# Nanobody edits at the strand face of a CarD-like domain

Target, a CarD-like/TRCF RNAP-interacting domain-containing protein from Chloroflexota: MDGQKMSKPGWLQRGAFVKVQHWYGVVEDVAVSESRVMLLIKSPKGVWRNQRDASEWLEYIEGQIVPADPAALEQDVDAHAERIQKMLTELNSFRQLVQSGK

Starting nanobody: QVQLVESGGGLVQAGGSLRLSCAASGRTSDIVVMGWFRQAPGKERESVAAINWSSGRTHYADSVKGRFTISRDNSKNTVYLQMNSLKPEDTAVYYCAALSFDDSLPGRPKRYWGQGTQVTVSS

Modelled complex:
Amino acid sequence: MDGQKMSKPGWLQRGAFVKVQHWYGVVEDVAVSESRVMLLIKSPKGVWRNQRDASEWLEYIEGQIVPADPAALEQDVDAHAERIQKMLTELNSFRQLVQSGK
Amino acid sequence: QVQLVESGGGLVQAGGSLRLSCAASGRTSDIVVMGWFRQAPGKERESVAAINWSSGRTHYADSVKGRFTISRDNSKNTVYLQMNSLKPEDTAVYYCAALSFDDSLPGRPKRYWGQGTQVTVSS
Repeated sequence: MDGQKMSKPGWLQRGAFVKVQHWYGVVEDVAVSESRVMLLIKSPKGVWRNQRDASEWLEYIEGQIVPADPAALEQDVDAHAERIQKMLTELNSFRQLVQSGK
Repeated sequence: QVQLVESGGGLVQAGGSLRLSCAASGRTSDIVVMGWFRQAPGKERESVAAINWSSGRTHYADSVKGRFTISRDNSKNTVYLQMNSLKPEDTAVYYCAALSFDDSLPGRPKRYWGQGTQVTVSS
């Protein structure tokens, strides 16, 4: 019976920036039932890795969803932007190759 | 384990209104979110609205904000979607969805779907 108490960490609330394994998001909502917590997390994950929804409901598992470090988040956004720019450059080079071959 | 039955779809003129209903039965105590998705021909299924069953907080797609309202009646395990100011681009099959914890696979939510109800908005 004691397992029904709400035990989500205080930082875990709407507006929190979180890291989910290898990607980042912001908590848009928290749904609870007894001792279990479901999170609505908005992320540009579909832009980076998955073409699906930008918002997704995930169960909170301690250690698997953690607070995002703001400085690390900014660095990872910058790195992603650089990766996209490199991909664009590579595509332009390939198009030039195609045009020169015929 | 959870069954969802939708009703209320139909044909309506642009600017009109419809109210969709979805009744949940079975093991409903595990439901933490209910909502509506839609799928138009040639498009992927998209979220329309959702309601947090524990807090009552609502979420809407930008394309429907101000026109659609999701609500609930906990005593009937029923969620409603009031659709006002309907536009032809709202034409789709609307699906009720419920989200629960998965007892066998912690961390992964279990999702249930209704059969879908057609909404057609004519100009």

The site lies mainly on the target's strands, where nonpolar Ala31, Met38, Leu40 and Trp57 sit among charged Asp29, Arg36 and Glu59. Numbering is sequential along each chain and follows no antibody scheme. All structures and outcomes come from a prediction model and its scoring of the interface, with nothing measured by experiment. Each step is compared with the parent sequence, the best design up to that point.

## Step 1: Val32Ile, Ser100Asp and Phe101Trp

These edits together score far below the starting design. In the parent, binder Val32 in CDR1 and Phe101 in CDR3 both rest against target Met38, which binder Ser100 only brushes. The variant cannot be placed reliably. Two larger side chains may crowd this patch, although the new charge could also contribute.

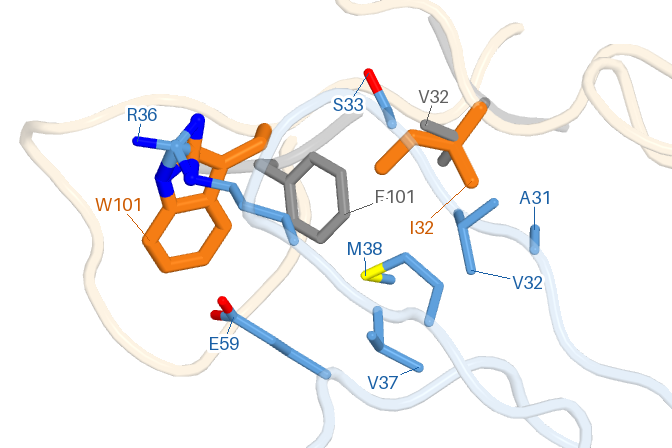
Phe101Trp and Val32Ile, with old side chains in gray, new ones in orange and target residues, including Arg36, Met38 and Glu59, in blue. In every panel, a dashed line is a polar contact in that particular model; the text goes by what most predictions agree on, which may be fewer bonds.

## Step 2: Asn52Tyr, Leu99Val and Asp102Gln

The combination gives a large predicted loss, with no dependable binding geometry. In the parent, CDR2 Asn52 hydrogen-bonds to target Asp29 and the backbone of target Val30, a short-range arrangement that tyrosine probably cannot reproduce. In CDR3, Leu99 lies against target Trp57 and Asp102 grazes target Arg36, so those edits may share the cost.

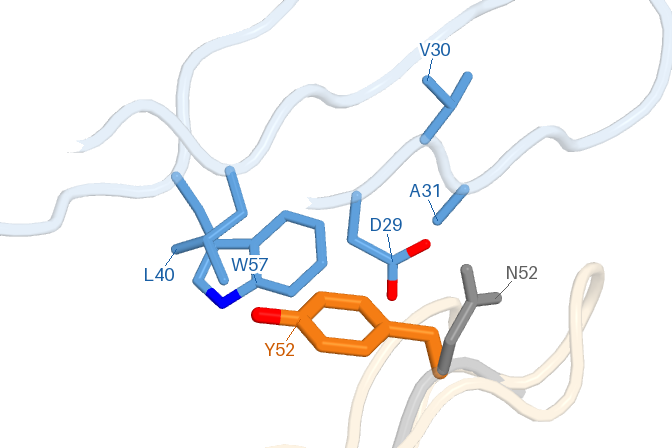
Asn52Tyr superimposed on the parent pose, beside target Asp29, Val30 and Ala31.

## Step 3: Ser29Ala, Leu99Thr and Gly107Asp

Computed binding goes down sharply, and the variant's placement is uncertain. CDR1 Ser29 makes little contact in the parent. In CDR3, threonine offers target Trp57 less nonpolar surface than leucine, while aspartate adds negative charge where the Gly107 backbone bonds to target Glu59. Either could plausibly disrupt the interface.

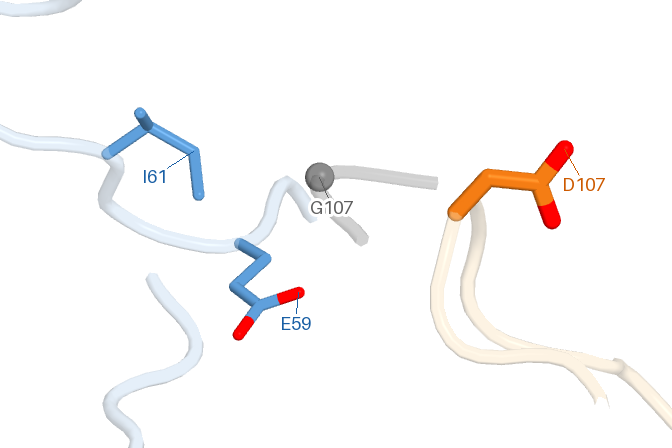
Gly107Asp superimposed on the parent pose, near target Glu59 and Ile61.

## Step 4: Val33Lys

Val33Lys alone is far inferior by the score. This CDR1 valine sits against target Trp57, and the lysine variant yields no trustworthy complex. A long, charged side chain appears unsuited to this nonpolar contact.

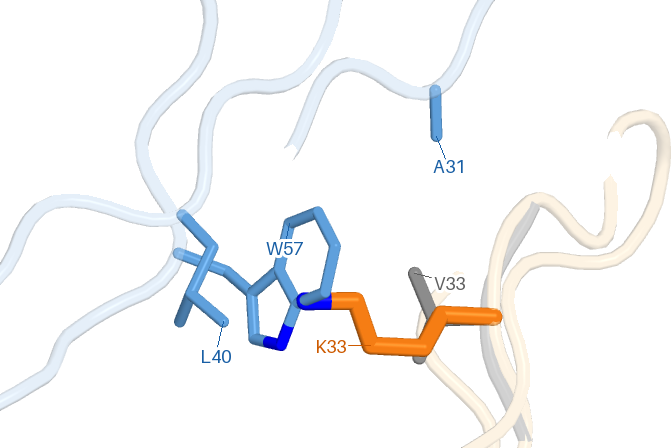
Val33Lys superimposed on the parent pose, with target Ala31, Leu40 and Trp57.

## Step 5: Ser54Arg

Ser54Arg scores above the starting design and enters the parent sequence. The CDR2 arginine keeps serine's hydrogen bond to the backbone of target Val32 but loses the packing there. Elsewhere, the backbone of framework Ser47 gains a bond to target Asp53, and target Arg36 trades its salt bridge with binder Asp103 for hydrogen bonds with binder Ser104. The local contacts do not explain the gain, which may be indirect.

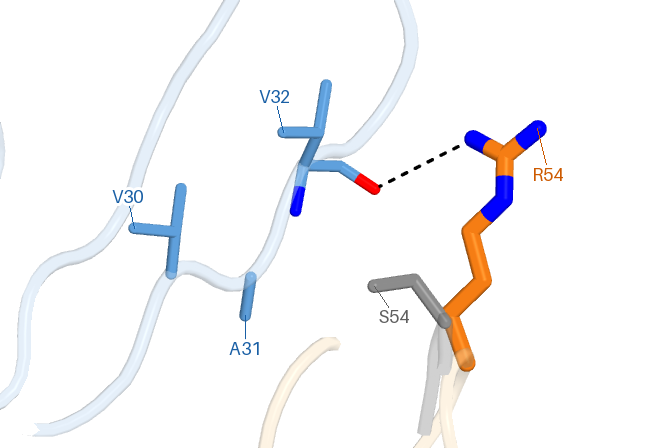
Ser54Arg beside target Val30, Ala31 and Val32.

## Step 6: Arg54Tyr, Phe101Val and Pro109Arg

This set brings a large predicted loss and leaves the binding mode unresolved. The parent's Phe101 spans target Ser33, Arg36, Val37, Met38 and Glu59, probably too broad a surface for valine. The binder also gives up Arg54 and the Pro109 ring that meets target Met38 and Glu59, so no single cause is established.

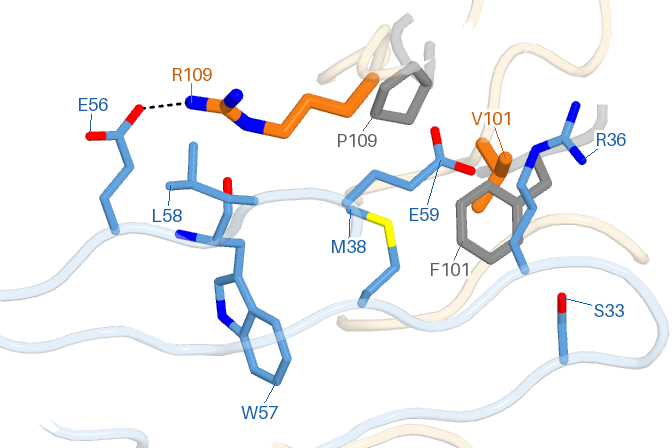
Phe101Val and Pro109Arg with target Arg36, Met38, Trp57 and Glu59.

## Step 7: Gly107Leu

Gly107Leu scores about level with the parent sequence and is not retained. Glycine offers only a backbone hydrogen bond to target Glu59. Leucine bonds backbone to backbone with that residue and also reaches target Gln21, Ile61 and Ile65. Binder Asp103 regains its salt bridge, but binder Ser104 loses its bonds to target Arg36 and framework Glu44 its bridge to target Arg52, possibly offsetting the added packing.

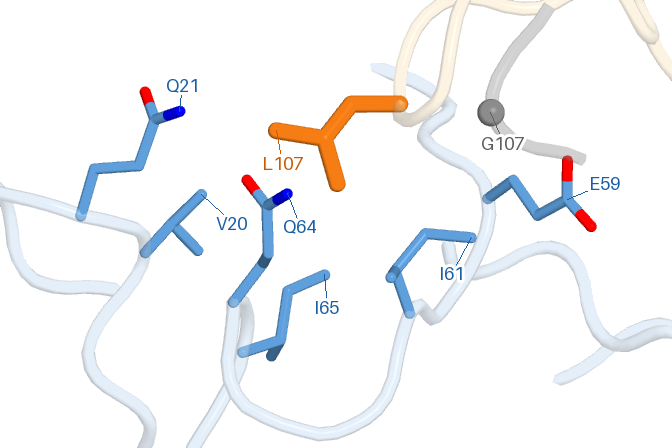
Gly107Leu among target Gln21, Glu59, Ile61 and Ile65.

## Step 8: Pro109Lys

Computed binding is essentially unchanged by Pro109Lys, and the parent stands. This CDR3 position exchanges packing against target Met38 and Glu59 for a salt bridge with target Glu56, while binder Ser104 and Leu105 lose their hydrogen bonds to target Arg36. The new charge pair may roughly compensate for these losses.

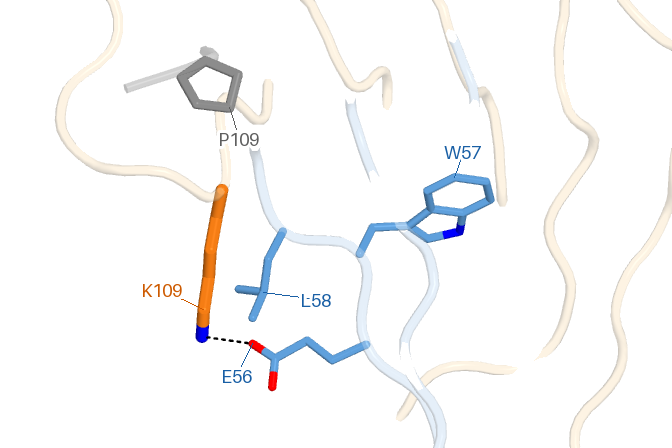
Pro109Lys near target Glu56, Trp57 and Leu58, with the parent superimposed on the new pose.

## Step 9: Pro106Ala

Pro106Ala scores below the parent sequence. The CDR3 proline only skims target Arg36, Glu59 and Ile61, and alanine makes no consistent contact. Binder Val32 also leaves target Met38, and the binder's Gly107 backbone replaces Ser104 in bonding to target Arg36. This suggests an effect on how the loops sit.

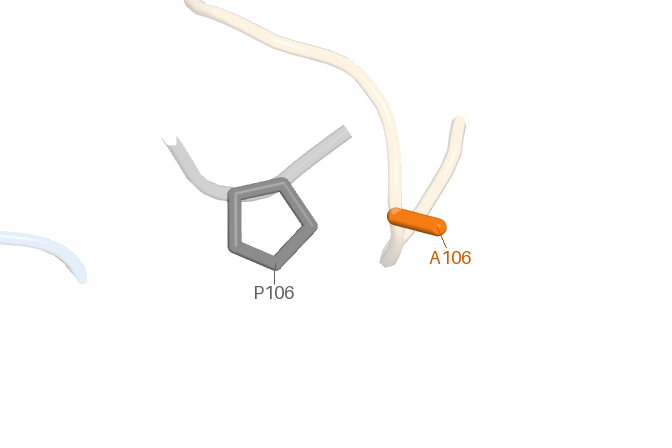
Pro106Ala with the parent superimposed on the new pose and no target residue near enough to draw.

## Step 10: Arg57His

Arg57His is a predicted loss. In the parent, CDR2 Arg57 forms a salt bridge with target Asp29 and lies against target Arg14 despite their like charge. Histidine hydrogen-bonds to target Asp29 but loses the bridge and the Arg14 contact, and framework Glu44 loses its bridge to target Arg52. Arginine's reach and charge seem to outweigh the nearby repulsion.

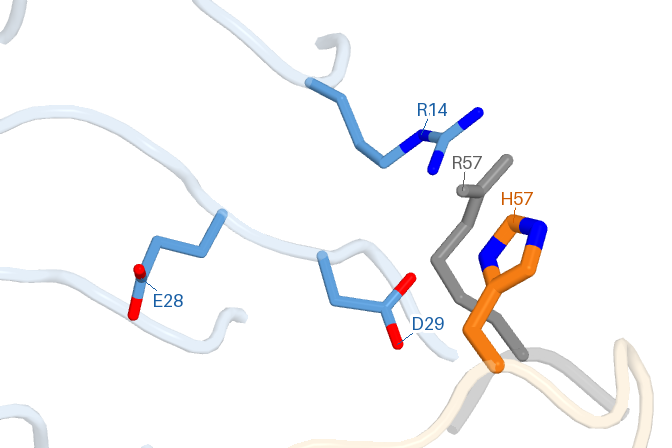
Arg57His beside target Arg14, Glu28 and Asp29.

## Step 11: Val32Ile, Phe101Trp and Gly107Ser

The variant scores far below the parent sequence and has no reliable docked position. It repeats two enlargements from step 1, both at binder positions touching target Met38, now with serine at the backbone contact to target Glu59. The recurrence supports crowding as a cause, though neither enlargement is tested alone.

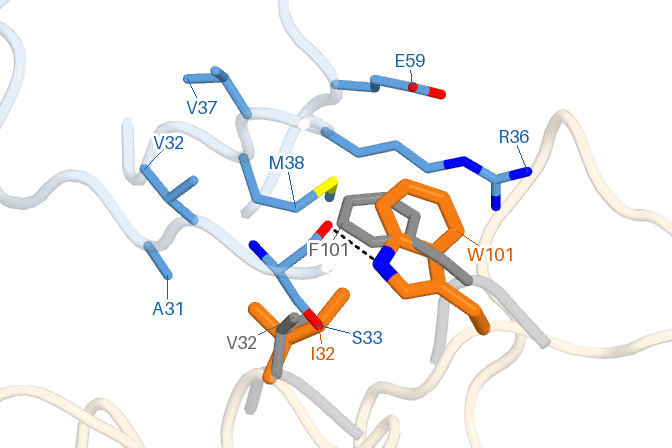
Phe101Trp and Val32Ile with target Ser33, Arg36 and Met38.

## Step 12: Asp30Gly, Val32Pro and Gly107Leu

Computed binding goes up, and all three edits join the parent sequence. In CDR1, Gly30 makes a backbone hydrogen bond to target Ser33, which aspartate hardly reaches, and Pro32 adds target Ala31 to valine's contacts with Ser33 and Met38. Binder Leu107 nestles against target Gln21, Ile61, Gln64 and Ile65. Binder Ala50 now meets target Trp57, and target Arg36 pairs with binder Asp103 in place of Ser104 and Leu105.

Because Gly107Leu alone is neutral, the gain appears to need at least one CDR1 edit. Glycine's backbone freedom and proline's rigidity may help that loop fit the strand.

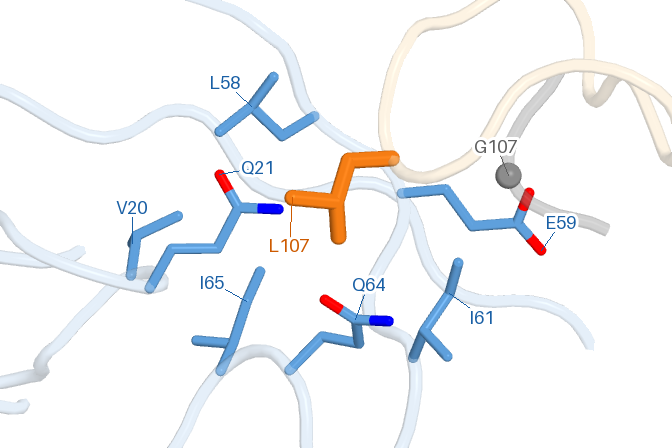
Gly107Leu with target Gln21, Glu59, Ile61, Gln64 and Ile65.

## Step 13: Phe101Gly

Phe101Gly causes a large predicted loss. The ring's packing across target Ser33, Arg36, Val37, Met38 and Glu59 gives way to a backbone hydrogen bond with Arg36. The binder's Asp103 salt bridge and Ala50 contact also disappear. This isolated edit points to the phenyl ring as an anchor of the interface.

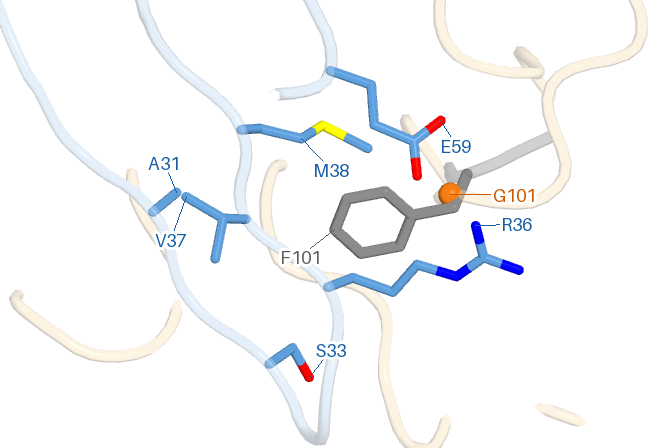
Phe101Gly over target Ser33, Arg36, Val37, Met38 and Glu59.

## Step 14: Ile31Leu, Asn52Glu and Arg54Ile

Together these edits are far inferior by the score, and no convincing complex emerges. Binder Ile31 and Arg54 make only marginal contact in this parent, whereas Asn52 bonds to target Asp29 and Val30. Repulsion between the new glutamate and target Asp29 is a likely, but unisolated, cause.

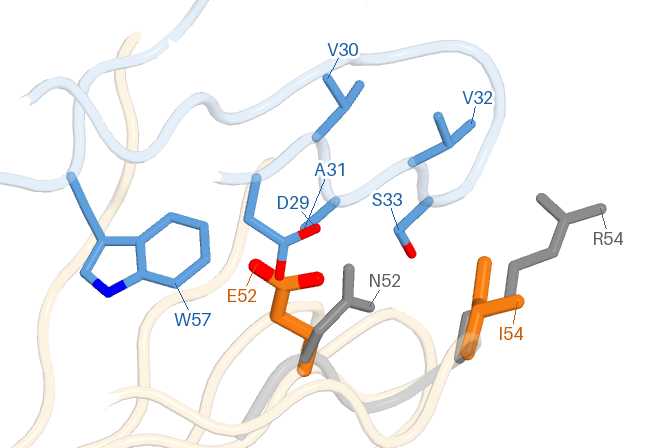
Asn52Glu and Arg54Ile superimposed on the parent pose, along target Asp29, Val30, Ala31 and Val32.

## Step 15: Pro106Thr

Pro106Thr leaves the score about the same and is not carried forward. Proline has no persistent contact in this parent, and threonine merely grazes target Lys5, Glu59 and Ile61. Target Arg36 swaps its bridge with binder Asp103 for a bond to the Asp102 backbone. Proline thus seems dispensable here, and the contrast with step 9 may reflect either the substitute or the different parent.

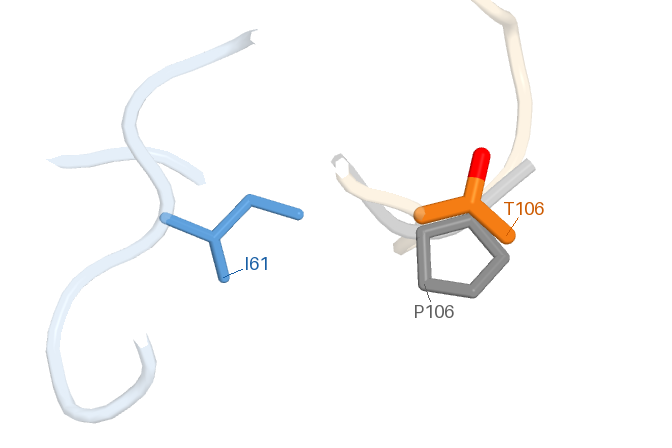
Pro106Thr near target Ile61.

## Step 16: Ser100Asn

Ser100Asn is neutral by the score, so serine stays. Both residues make only glancing contact with target Met38, suggesting that this CDR3 position has room for a slightly larger uncharged side chain.

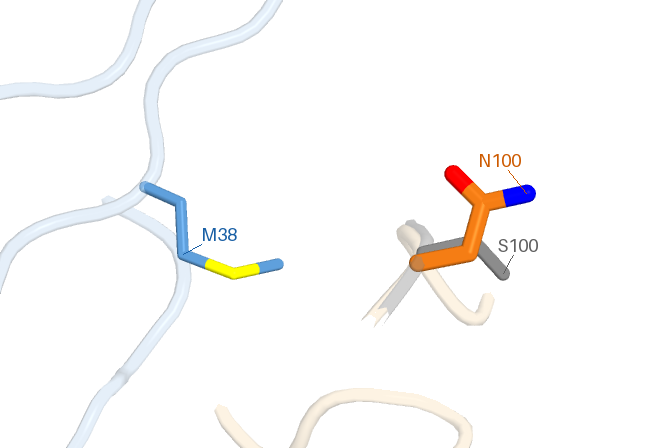
Ser100Asn beside target Met38.

## Step 17: Ser29Asp, Asn52Asp and Leu107Arg

Computed binding goes down steeply, leaving the variant's orientation undetermined. Binder Ser29 is peripheral, although aspartate there would lie near acidic target Glu34. Binder Asp52 would likewise face target Asp29, and Arg107 would bring charge to target Ile61 and Ile65. Any of these mismatches could contribute.

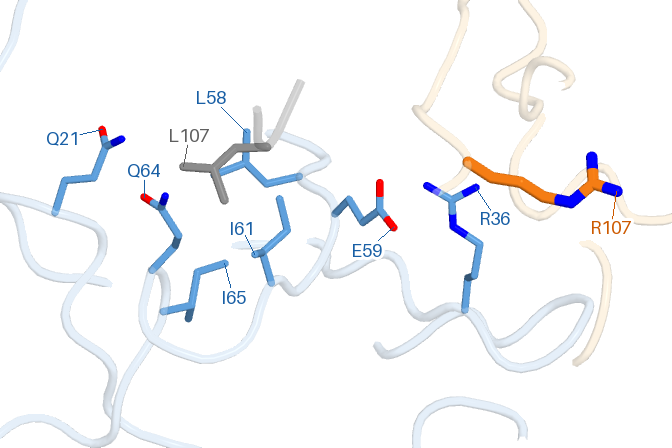
Leu107Arg superimposed on the parent pose, among target Gln21, Glu59, Ile61 and Ile65.

## Step 18: Gly30Asp, Pro32Val and Arg54Ser

These reversions score far below the parent sequence. Binder Asp30 loses the bond to target Ser33, binder Val32 keeps only target Met38, and binder Ala50 leaves target Trp57, although Ser54 restores a hydrogen bond to the backbone of target Val32. Leu107 is the only edit left, so the three reverted positions evidently matter as a group.

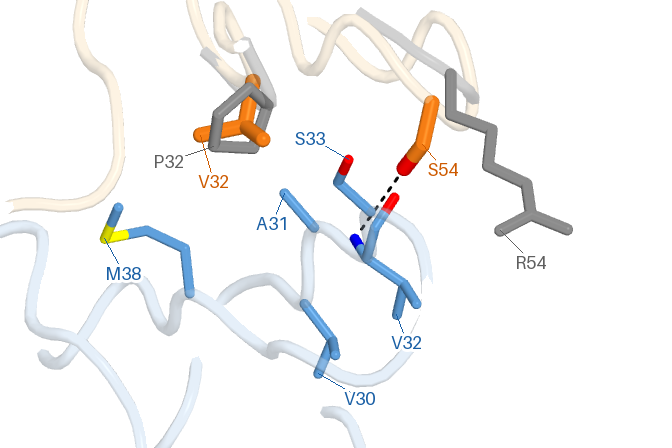
Pro32Val and Arg54Ser with target Ala31, Val32, Ser33 and Met38.

## The final design and what the predictions favor

The best design carries Asp30Gly, Val32Pro, Ser54Arg and Gly107Leu: QVQLVESGGGLVQAGGSLRLSCAASGRTSGIPVMGWFRQAPGKERESVAAINWRSGRTHYADSVKGRFTISRDNSKNTVYLQMNSLKPEDTAVYYCAALSFDDSLPLRPKRYWGQGTQVTVSS

It scores far above the starting nanobody, and its interface is predicted with moderate confidence.

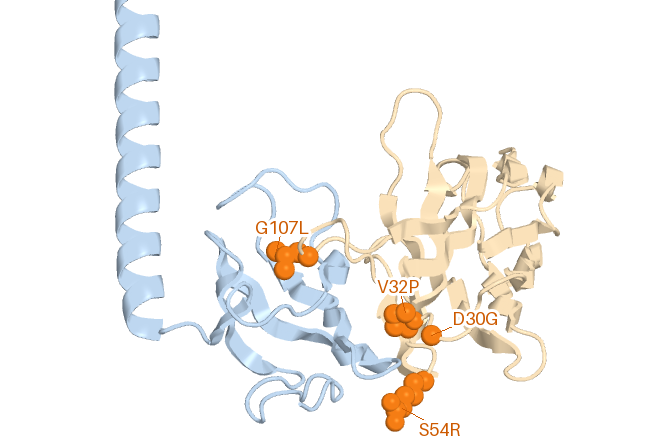
The final complex, with the target in pale blue, the binder in pale orange and side chains that differ from the start as orange spheres.

The predictions favor a closely fitted nonpolar center over target Met38 and Trp57, supplied by binder Pro32, Val33, Leu99, Phe101 and Pro109. Single edits argue most strongly for keeping the phenyl ring at 101 and a compact, uncharged side chain at 33. Around target Asp29, the favored binder residues are hydrogen-bond donors: Asn52, His59 and the long, positive Arg57. Gly30, Pro32 and Arg54 are favored as a set, alongside a Leu107 that covers target Ile61 and Ile65 but brings no predicted gain when added alone.

Binder positions 100, 106 and 109 tolerate asparagine, threonine and lysine, respectively, in the parents tested. The predictions disfavor lysine at 33, histidine at 57, glycine at 101 and alanine at 106. On the weaker evidence of combined edits, they also disfavor bulky or acidic residues at 52, shorter ones at 99, charge at 107, and enlarging 32 and 101 together.